# Changing a minibinder against an ERCC4 domain-containing protein

The target is an ERCC4 domain-containing protein from a viral metagenome.

Target sequence: MTRYIKKPKRHTNGFTVIQDVQEKNPWKLIWPVEVKHLKTGDYSIKGLEDKIAIEKKSGLVELLNDLSASYRTTFERFLKRLSEVPVKCIVVDEPLSEWRVHKALKIVKKKSRGKSQLIPRTLYYWTAQIVTQYGIPVLFLDEVTREKVLKEIFRSAFEKAKELK

Starting binder sequence: RRRRRDDDRDDDLDDYDRRYRLERKARHKLAPEFPDKMEARLARTGKGLEDLSPEEEEEMEREYDRFMDRNFQDAMESQ

Co-folded model of the target and the binder:
């Protein structure tokens, strides 16, 4: 008769994820999660908060709102702080495609009662600035791949940050 | 006397640049039209562009590609 025992959770060994207290729509993660205030980003790893920062954007609309005239300066200050963290990235929970860019712009325009000055170039230009001028990796993930890529991001970030002393 | 081949090469580069600008202009015109059509369609059922499910968004991606394929040539020629 084959015995049955409950295996330890291998995907949880090694670290606890820190989730920022202000994150309203958190990812469902496979590791233990502790909620507390983070100086930079929405996610980090316990004991490595000064070395790892992962920023979550719910989609292109949220990213465009950050780029609006009302919030641009605050977002630029955030980018500078994030750029100084050794292991960092921005994960956007929506693919970057031409249709989705125009959809997001229309939503933002409607919510601003037609006052938004954002254009497609705004998103493309700032994505490039984030990557090249701030040195921050940006990922646009769909629902199918997000869980898989996030898992590897957290594991890889933990490994990399442990090498930094 | 200048060779015709050199004059043809300069004309080819000018034609390439002209076609590139026309293609860009056609895409610029068409791209915002699609979400306008989709918003109008969704409004008939009380939905907005924010209310699409992931499956609906993937279908709209395919519809967008088809919309561009169907309309791009006419937009180029109507310049």
């Amino acid at each position: 008769m084959t015995r049955y025992i409950k295996k330890p959770k291998r995907h949880t060994n090694g670290f606890t994820v820190i989730q920022d207290v202000q994150e309203k729509n958190p990812w469902k993660l496979i590791w233990p999660v502790e909620v507390k205030h983070l100086k930079t980003g929405d996610y980090s790893i316990k004991g490595l908060e000064d070395k790892i920062a992962i920023e979550k954007k719910s989609g292109l609309v949220e990213l465009l709102n950050d780029l609006s005239a009302s919030y641009r300066t605050t977002f630029e200050r955030f980018l500078k702080r994030l750029s100084e963290v050794p292991v960092k990235c921005i994960v956007v929970d929506e693919p970057l495609s031409e249709w989705r860019v125009h959809k997001a712009l229309k939503i933002v325009k409607k919510k601003s009662r037609g006052k938004s000055q954002l254009i497609p170039r705004t998103l493309y230009y700032w994505t490039a600035q984030i990557v090249t001028q701030y040195g921050i990796p940006v990922l646009f993930l769909d629902e199918v791949t997000r869980e898989k890529v996030l898992k590897e991001i957290f594991r890889s970030a933990f490994e990399k940050a442990k090498e930094l002393k | 006397r200048r060779r015709r081949r050199d004059d043809d090469r300069d004309d080819d580069l000018d034609d390439y640049d002209r076609r590139y600008r026309l293609e860009r202009k056609a895409r610029h015109k068409l791209a915002p039209e699609f979400p306008d059509k989709m918003e109008a369609r969704l409004a008939r059922t009380g939905k907005g562009l924010e209310d699409l499910s992931p499956e609906e968004e993937e279908e709209m991606e395919r519809e967008y590609d088809r919309f561009m394929d169907r309309n791009f040539q006419d937009a180029m020629e109507s310049q």

All structures and binding effects described here are computed predictions, and none has been measured.

## p.Glu39Trp

What is the net effect on predicted binding when the starting design, our first incumbent, receives p.Glu39Trp? A large net loss.

In the binder's first helix, Glu39 lies against target Lys106 and forms salt bridges with it and with Lys110. Tryptophan replaces that charge with a bulky ring system, and the mutant cannot be placed reliably on the target. The rings may fit too poorly beside the lysines to repay the lost bridges.

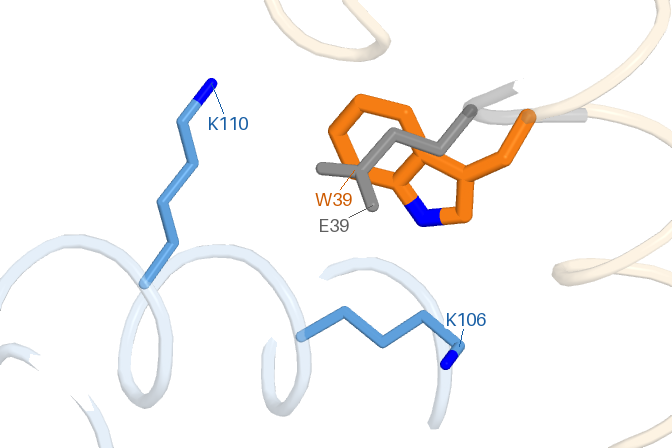
The p.Glu39Trp change, with the old side chain in gray, the new one in orange, and target Lys106 and Lys110 in blue. Here and below, any dashes link polar atoms that lie close in one sampled model; only those that persist from model to model count as bonds in the text.

## p.Leu49Ser

Is p.Leu49Ser expected to make this a weaker binder? Yes, a far weaker one.

From a binder loop, Leu49 rests on target Lys103, Lys106 and Ile107. Lysine has a long hydrocarbon stem beneath its charged tip, so these residues can offer a greasy surface. Small, polar serine probably cannot cover it, and no dependable binding arrangement emerges.

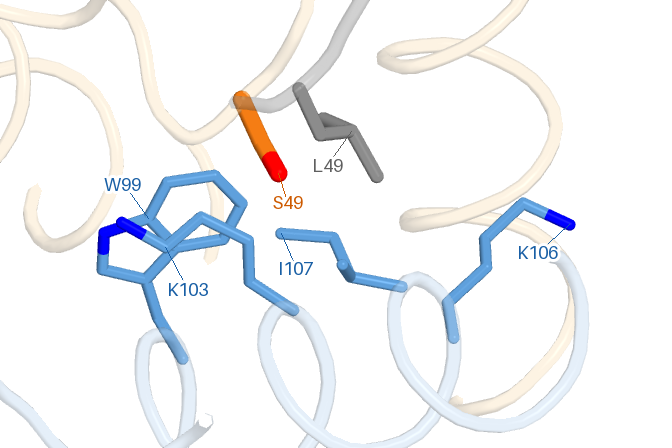
The p.Leu49Ser mutant laid onto the incumbent's pose, beside target Trp99, Lys103, Lys106 and Ile107.

## p.Glu39Tyr, p.Leu49Ile and p.Leu52Val

Is the mutant with p.Glu39Tyr, p.Leu49Ile and p.Leu52Val an improvement over the incumbent? No, it is predicted to be a long step backward.

Tyrosine removes the charge that pairs binder Glu39 with target Lys106 and Lys110. In the binder loop, Leu49 and Leu52, the latter touching target Trp99, give way to residues that branch closer to the backbone. Shape may matter here as well as greasiness, but the modelled complex is too uncertain to single out a cause.

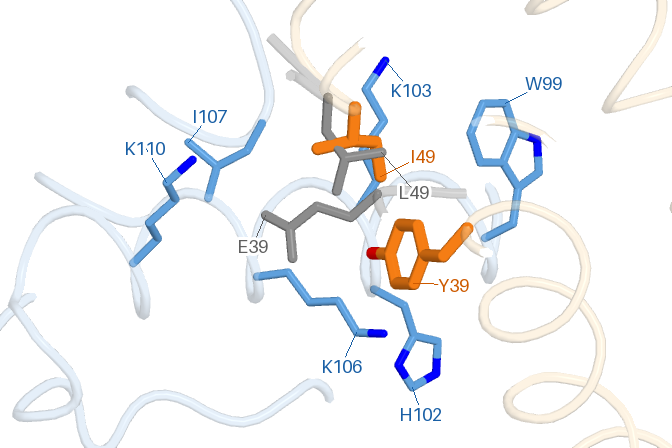
The p.Leu49Ile and p.Glu39Tyr changes, with target Trp99, His102, Lys103, Lys106, Ile107 and Lys110.

## p.Ala31Tyr, p.Leu49Met, p.Leu52Pro and p.Glu57Asp

What impact do p.Ala31Tyr, p.Leu49Met, p.Leu52Pro and p.Glu57Asp have on predicted binding strength? It decreases sharply.

Binder Ala31 sits against target His102, where tyrosine may be crowded. Glu57, in the binder's second helix, forms salt bridges with target Arg100 and Lys103, which the shorter aspartate may struggle to reach. In the loop, methionine is more flexible than leucine, while proline constrains the backbone. Any of these could explain why the mutant finds no convincing position.

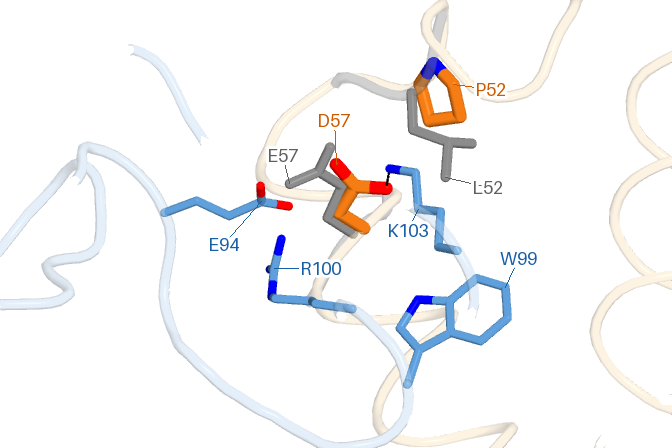
The p.Glu57Asp and p.Leu52Pro changes, with target Glu94, Trp99, Arg100 and Lys103.

## p.Phe34Thr, p.Leu49Phe, p.Glu50Met and p.Glu57Arg

Is it correct to say that the mutant with p.Phe34Thr, p.Leu49Phe, p.Glu50Met and p.Glu57Arg outperforms the incumbent? No, it is predicted to underperform badly.

The binder gives up the Phe34 ring that meets target Trp99 and the Glu50 charge that pairs with target Lys111, while its residue 49 grows bulkier. Arginine at 57 could relieve repulsion from target Glu94, but it would face the positive Arg100 and Lys103. Without a trustworthy structure, these effects cannot be separated.

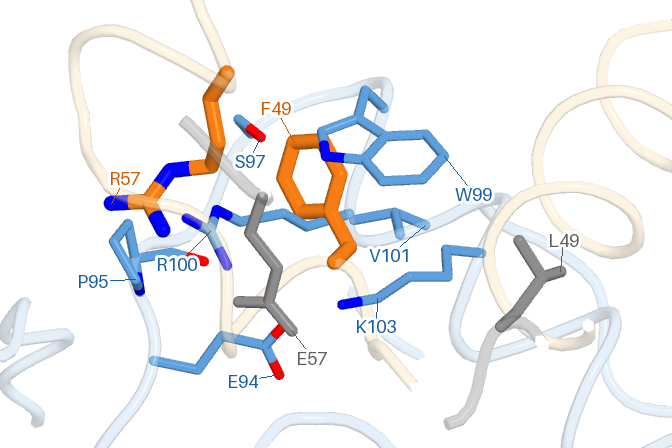
The p.Leu49Phe and p.Glu57Arg changes laid onto the incumbent's pose, with target residues including Glu94, Trp99, Arg100 and Lys103.

## p.Asp36Glu

Is it true or false that p.Asp36Glu alters predicted binding very little? True, and the incumbent stays.

Asp36, in the binder's first helix, forms a salt bridge with target Lys106. Glutamate, one carbon longer, keeps the bridge and also leans on that lysine, while binder Pro32 loses touch with target His102. Keeping the charge pair plausibly accounts for the even result.

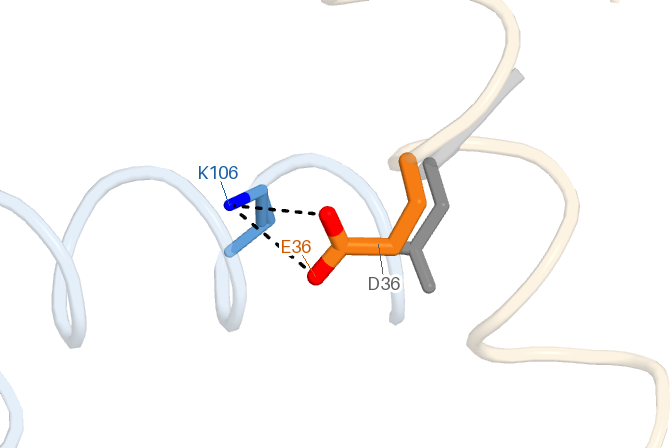
The p.Asp36Glu change beside target Lys106.

## p.Ala31Glu, p.Asp36Glu, p.Glu39Asp and p.Leu49Asp

What is the net effect of combining p.Ala31Glu, p.Asp36Glu, p.Glu39Asp and p.Leu49Asp? A heavy loss in computed binding.

Extra acid might seem to suit a lysine-rich surface, yet no credible complex results. Aspartate at binder position 49 removes the hydrocarbon covering target Lys103, Lys106 and Ile107, much as serine does, making it a likely contributor. The longer residue 31 beside target His102 and the shorter residue 39 may add to the cost, whereas p.Asp36Glu is tolerated alone.

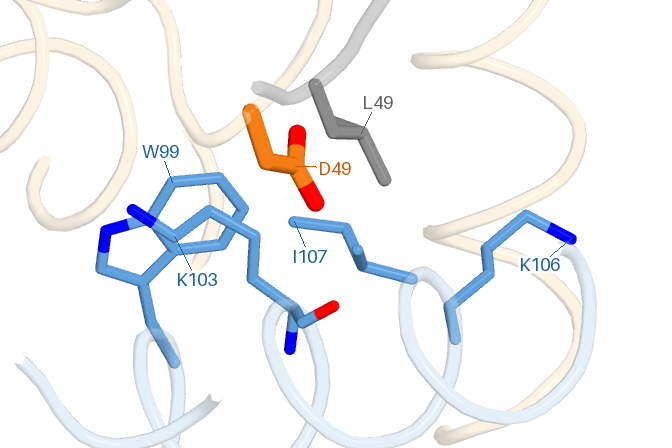
The p.Leu49Asp change laid onto the incumbent's pose, with target Trp99, Lys103, Lys106 and Ile107.

## p.Tyr64Arg

Does p.Tyr64Arg make this a weaker binder? Yes, it is predicted to be much weaker.

In the binder's second helix, Tyr64 lays its ring against target Glu98 and Trp99 and hydrogen-bonds to Glu98. Arginine could in principle pair with that glutamate, but the mutant's placement is unreliable. The likely lesson is that an opposite charge cannot stand in for the aromatic ring.

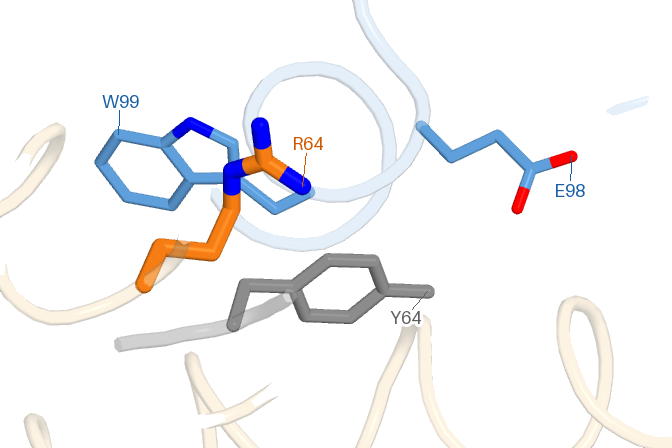
The p.Tyr64Arg change beside target Glu98 and Trp99.

## p.Tyr64Asp

Is the p.Tyr64Asp mutant an improvement over the incumbent? No, modelled binding takes a large step backward.

Aspartate offers little surface to target Trp99 and would bring a negative charge near target Glu98. Again there is no clear bound arrangement. Since both charges fare poorly here, the missing ring is the simplest shared explanation.

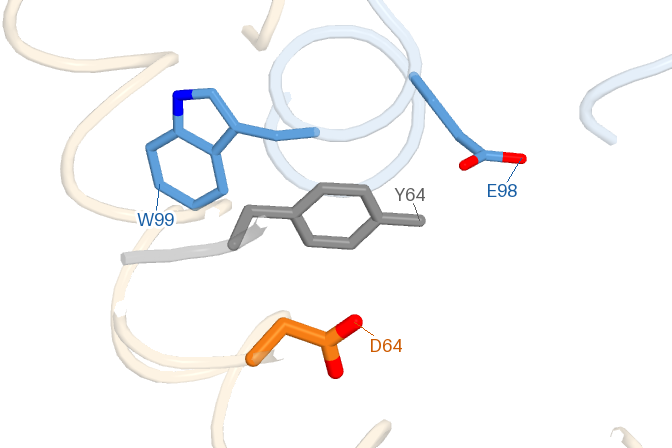
The p.Tyr64Asp mutant laid onto the incumbent's pose, beside target Glu98 and Trp99.

## p.Arg27Tyr, p.Glu39Arg and p.Leu52Val

How do p.Arg27Tyr, p.Glu39Arg and p.Leu52Val affect expected binding strength? It drops steeply.

Arg27, in the binder's first helix, forms a salt bridge with target Glu98 that tyrosine cannot make. Arginine at 39 would set a positive charge against target Lys106 and Lys110, and valine at 52 has less reach toward target Trp99. A poorer charge match is a reasonable inference, though the mutant's position is too doubtful to confirm it.

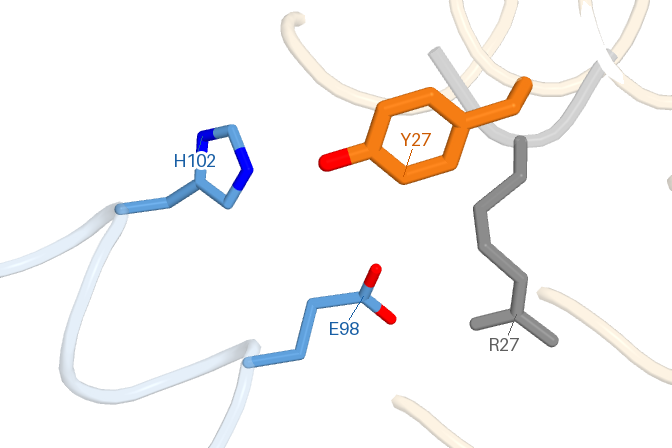
The p.Arg27Tyr change laid onto the incumbent's pose, with target Glu98 and His102.

## p.Tyr64Phe

Is it correct to say that the p.Tyr64Phe mutant outperforms the incumbent? Yes, it is predicted to bind better, and it becomes the new incumbent.

Phenylalanine keeps the ring against target Glu98 and Trp99 but lacks the hydroxyl and its hydrogen bond. Elsewhere, binder Pro35 gains contact with target Trp99 and Lys106, while binder Arg27, Glu39 and Leu52 lose their packing against target Glu98, Lys106 and Trp99, respectively. Together, the changes at 64 suggest that the ring is what counts and the hydrogen bond is dispensable.

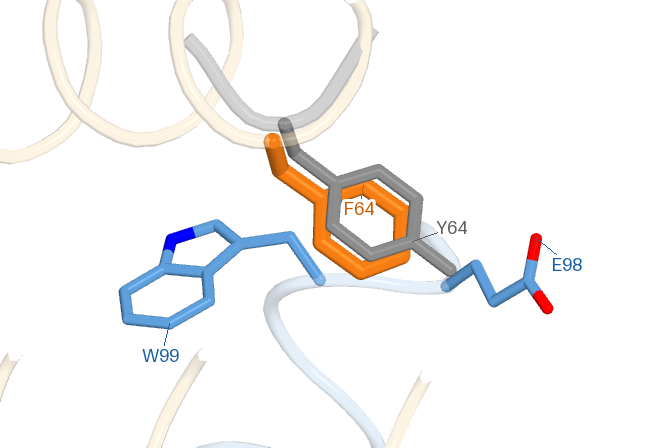
The p.Tyr64Phe change beside target Glu98 and Trp99.

## p.Arg24Glu, p.Pro35Leu and p.Glu39Ile

Is it true or false that p.Arg24Glu, p.Pro35Leu and p.Glu39Ile make little difference? False: predicted binding improves, and all three are carried forward with Phe64.

All lie in the binder's first helix. Leu35 keeps proline's contacts with target Trp99 and His102 and trades Lys106 for Lys103; leucine also generally suits a helix better. Ile39 gives up the salt bridges to target Lys106 and Lys110 and instead nestles against Lys106, so those bridges are not essential in this setting.

Binder residue 24 has no lasting target contact in either form. Nearby, binder His28 reaches target Pro120, and binder Pro32 leaves target His102. Better nonpolar packing may explain the gain, but no single change can claim it.

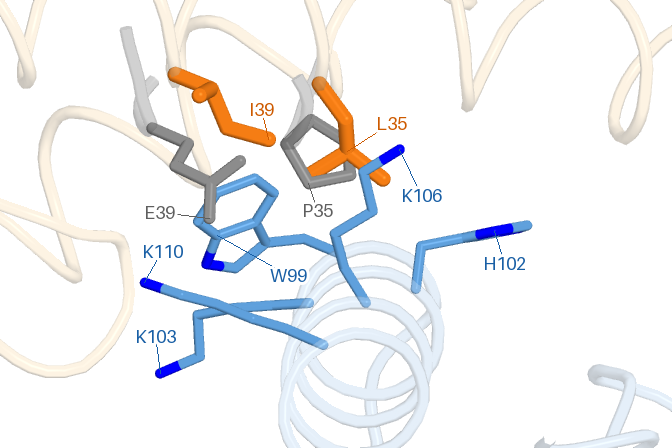
The p.Pro35Leu and p.Glu39Ile changes, with target Trp99, His102, Lys103, Lys106 and Lys110.

## p.Ala31Leu, p.Leu35Val and p.Glu57Ser

What is the net effect of giving this incumbent p.Ala31Leu, p.Leu35Val and p.Glu57Ser? A large loss in predicted binding.

Binder Glu57 hydrogen-bonds to target Trp99 and pairs with Arg100 and Lys103, a network that short, neutral serine is unlikely to sustain. Valine trims the binder side chain spanning target Trp99, His102 and Lys103, and leucine at 31 may crowd that histidine. The mutant has no well-defined placement, so each remains a suspect.

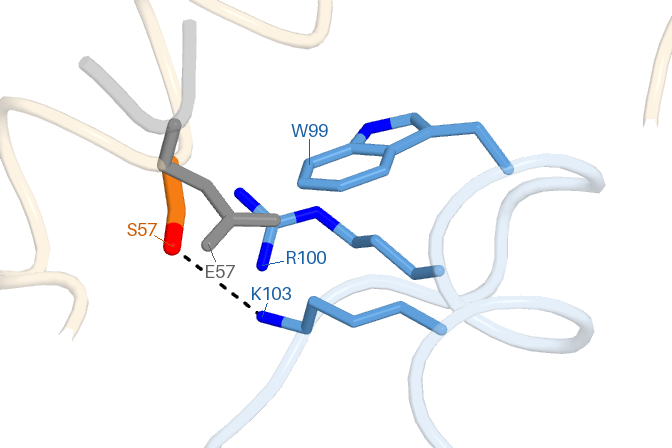
The p.Glu57Ser change, with target Trp99, Arg100 and Lys103.

## p.Arg5Glu

Does p.Arg5Glu make this a weaker binder? No, expected binding is about the same, and the incumbent keeps Arg5.

This residue lies in the loop at the binder's N-terminus. Neither arginine nor glutamate holds a steady contact with the target here, which probably explains why reversing the charge matters so little.

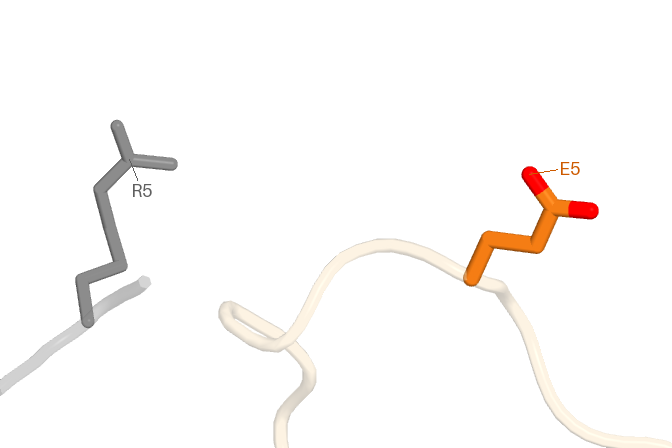
The p.Arg5Glu change, with the old binder laid onto the new pose and no target residue near enough to draw.

## p.Arg2Pro, p.Arg5Glu, p.Tyr16Gly and p.Pro32Asp

Is the mutant with p.Arg2Pro, p.Arg5Glu, p.Tyr16Gly and p.Pro32Asp an improvement over the incumbent? Yes, it is a predicted improvement, and all four changes are kept.

None of these positions steadily touches the target beforehand. Now binder Glu5 forms a salt bridge with target Arg72, a backbone hydrogen bond with Arg121 and a hydrogen bond with Trp126, while resting on Thr122 and Tyr125. Binder Arg3 adds a backbone hydrogen bond to target Tyr125, and binder Pro2 just grazes Tyr125 and Gln129.

In the binder's first helix, Asp32 pairs with target Lys106, while His28 and Leu35 gain contact with target His102 and Lys106, respectively. Binder Gly16 makes no stable contact, leaving its role unexplained. Because p.Arg5Glu alone does little, its new interactions seem to depend on one or more of the accompanying changes.

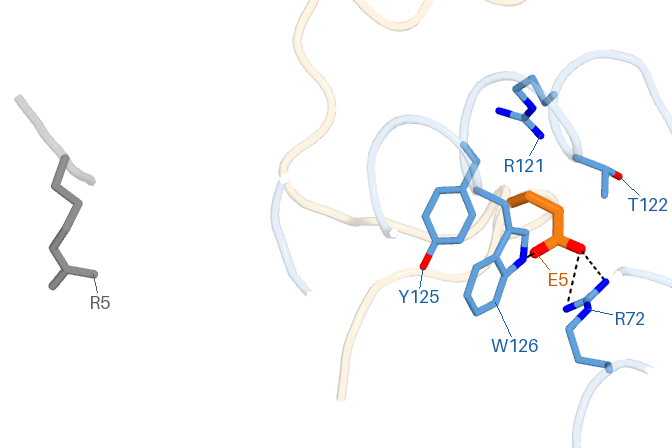
The p.Arg5Glu change, with the old binder laid onto the new pose, beside target Arg72, Arg121, Thr122, Tyr125 and Trp126.

## p.Glu5Arg, p.Leu49Tyr and p.Glu50Ser

What impact do p.Glu5Arg, p.Leu49Tyr and p.Glu50Ser have on modelled binding strength? It decreases greatly, and the incumbent stands.

Arginine at binder position 5 loses all of glutamate's contacts, perhaps repelled by target Arg72. Binder Tyr49 keeps target Lys103 but leaves Lys106 and Ile107 for Trp99, and binder Ser50 retains neither the contact with Ile107 nor the bridge to Lys111. The binder shifts, and its Arg3, His28 and Ile39 let go of target Tyr125, Pro120 and Lys106, respectively. With two regions disturbed at once, the blame cannot be divided.

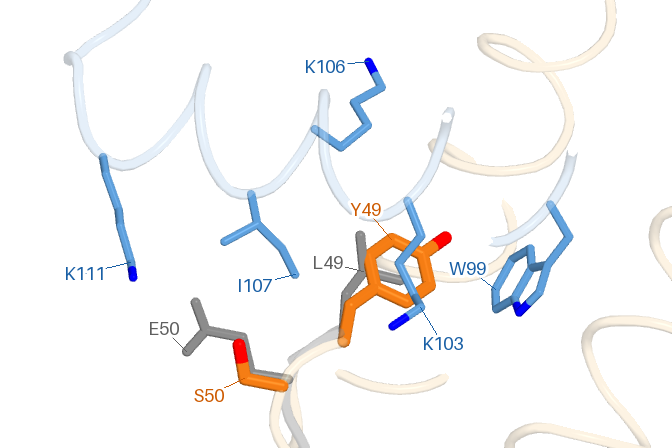
The p.Leu49Tyr and p.Glu50Ser changes, with target Trp99, Lys103, Lys106, Ile107 and Lys111.

## The resulting design and the target's preferences

The best design carries p.Arg2Pro, p.Arg5Glu, p.Tyr16Gly, p.Arg24Glu, p.Pro32Asp, p.Pro35Leu, p.Glu39Ile and p.Tyr64Phe. It is predicted to bind far better than the starting design, and its interface is modelled with confidence.

Final binder sequence: RPRREDDDRDDDLDDGDRRYRLEEKARHKLADEFLDKMIARLARTGKGLEDLSPEEEEEMEREFDRFMDRNFQDAMESQ

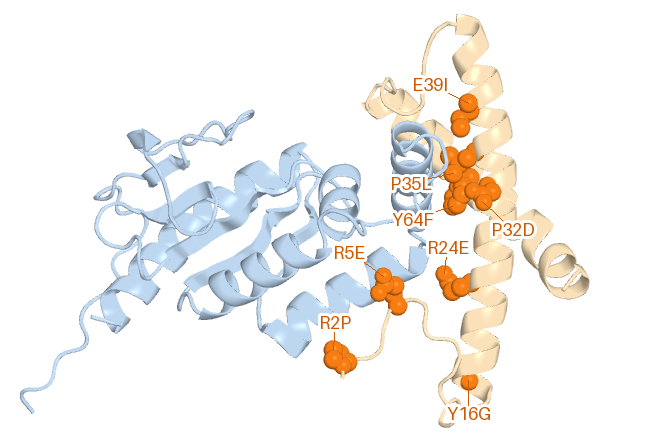
The whole final complex, with the target in pale blue, the binder in pale orange, and side chains that differ from the start as orange spheres.

The predictions favor nonpolar cover along the target helix from Glu98 to Ile107. Binder Phe34, Leu35, Met60 and Phe64 gather around target Trp99, while binder Leu35, Ile39 and Leu49 lie against target Lys106. Single changes give the clearest evidence: position 64 prefers a plain aromatic ring, and 49 prefers leucine to serine.

Around this core, they favor complementary charges. Binder Asp32 and Asp36 meet target Lys106, binder Glu50 meets Lys111, binder Glu57 meets Arg100 and Lys103, and binder Arg27 meets Glu98. With its companion changes, binder Glu5 adds a further foothold around target Arg72, Tyr125 and Trp126.

They disfavor arginine or aspartate at binder position 64 and tryptophan at 39. Every mutant that replaces binder Leu49 or Glu57, or enlarges Ala31, also fares far worse, although nearly all carry other changes too. The safest course in these predictions is to keep those residues and to avoid trading well-fitted nonpolar packing for an extra charge.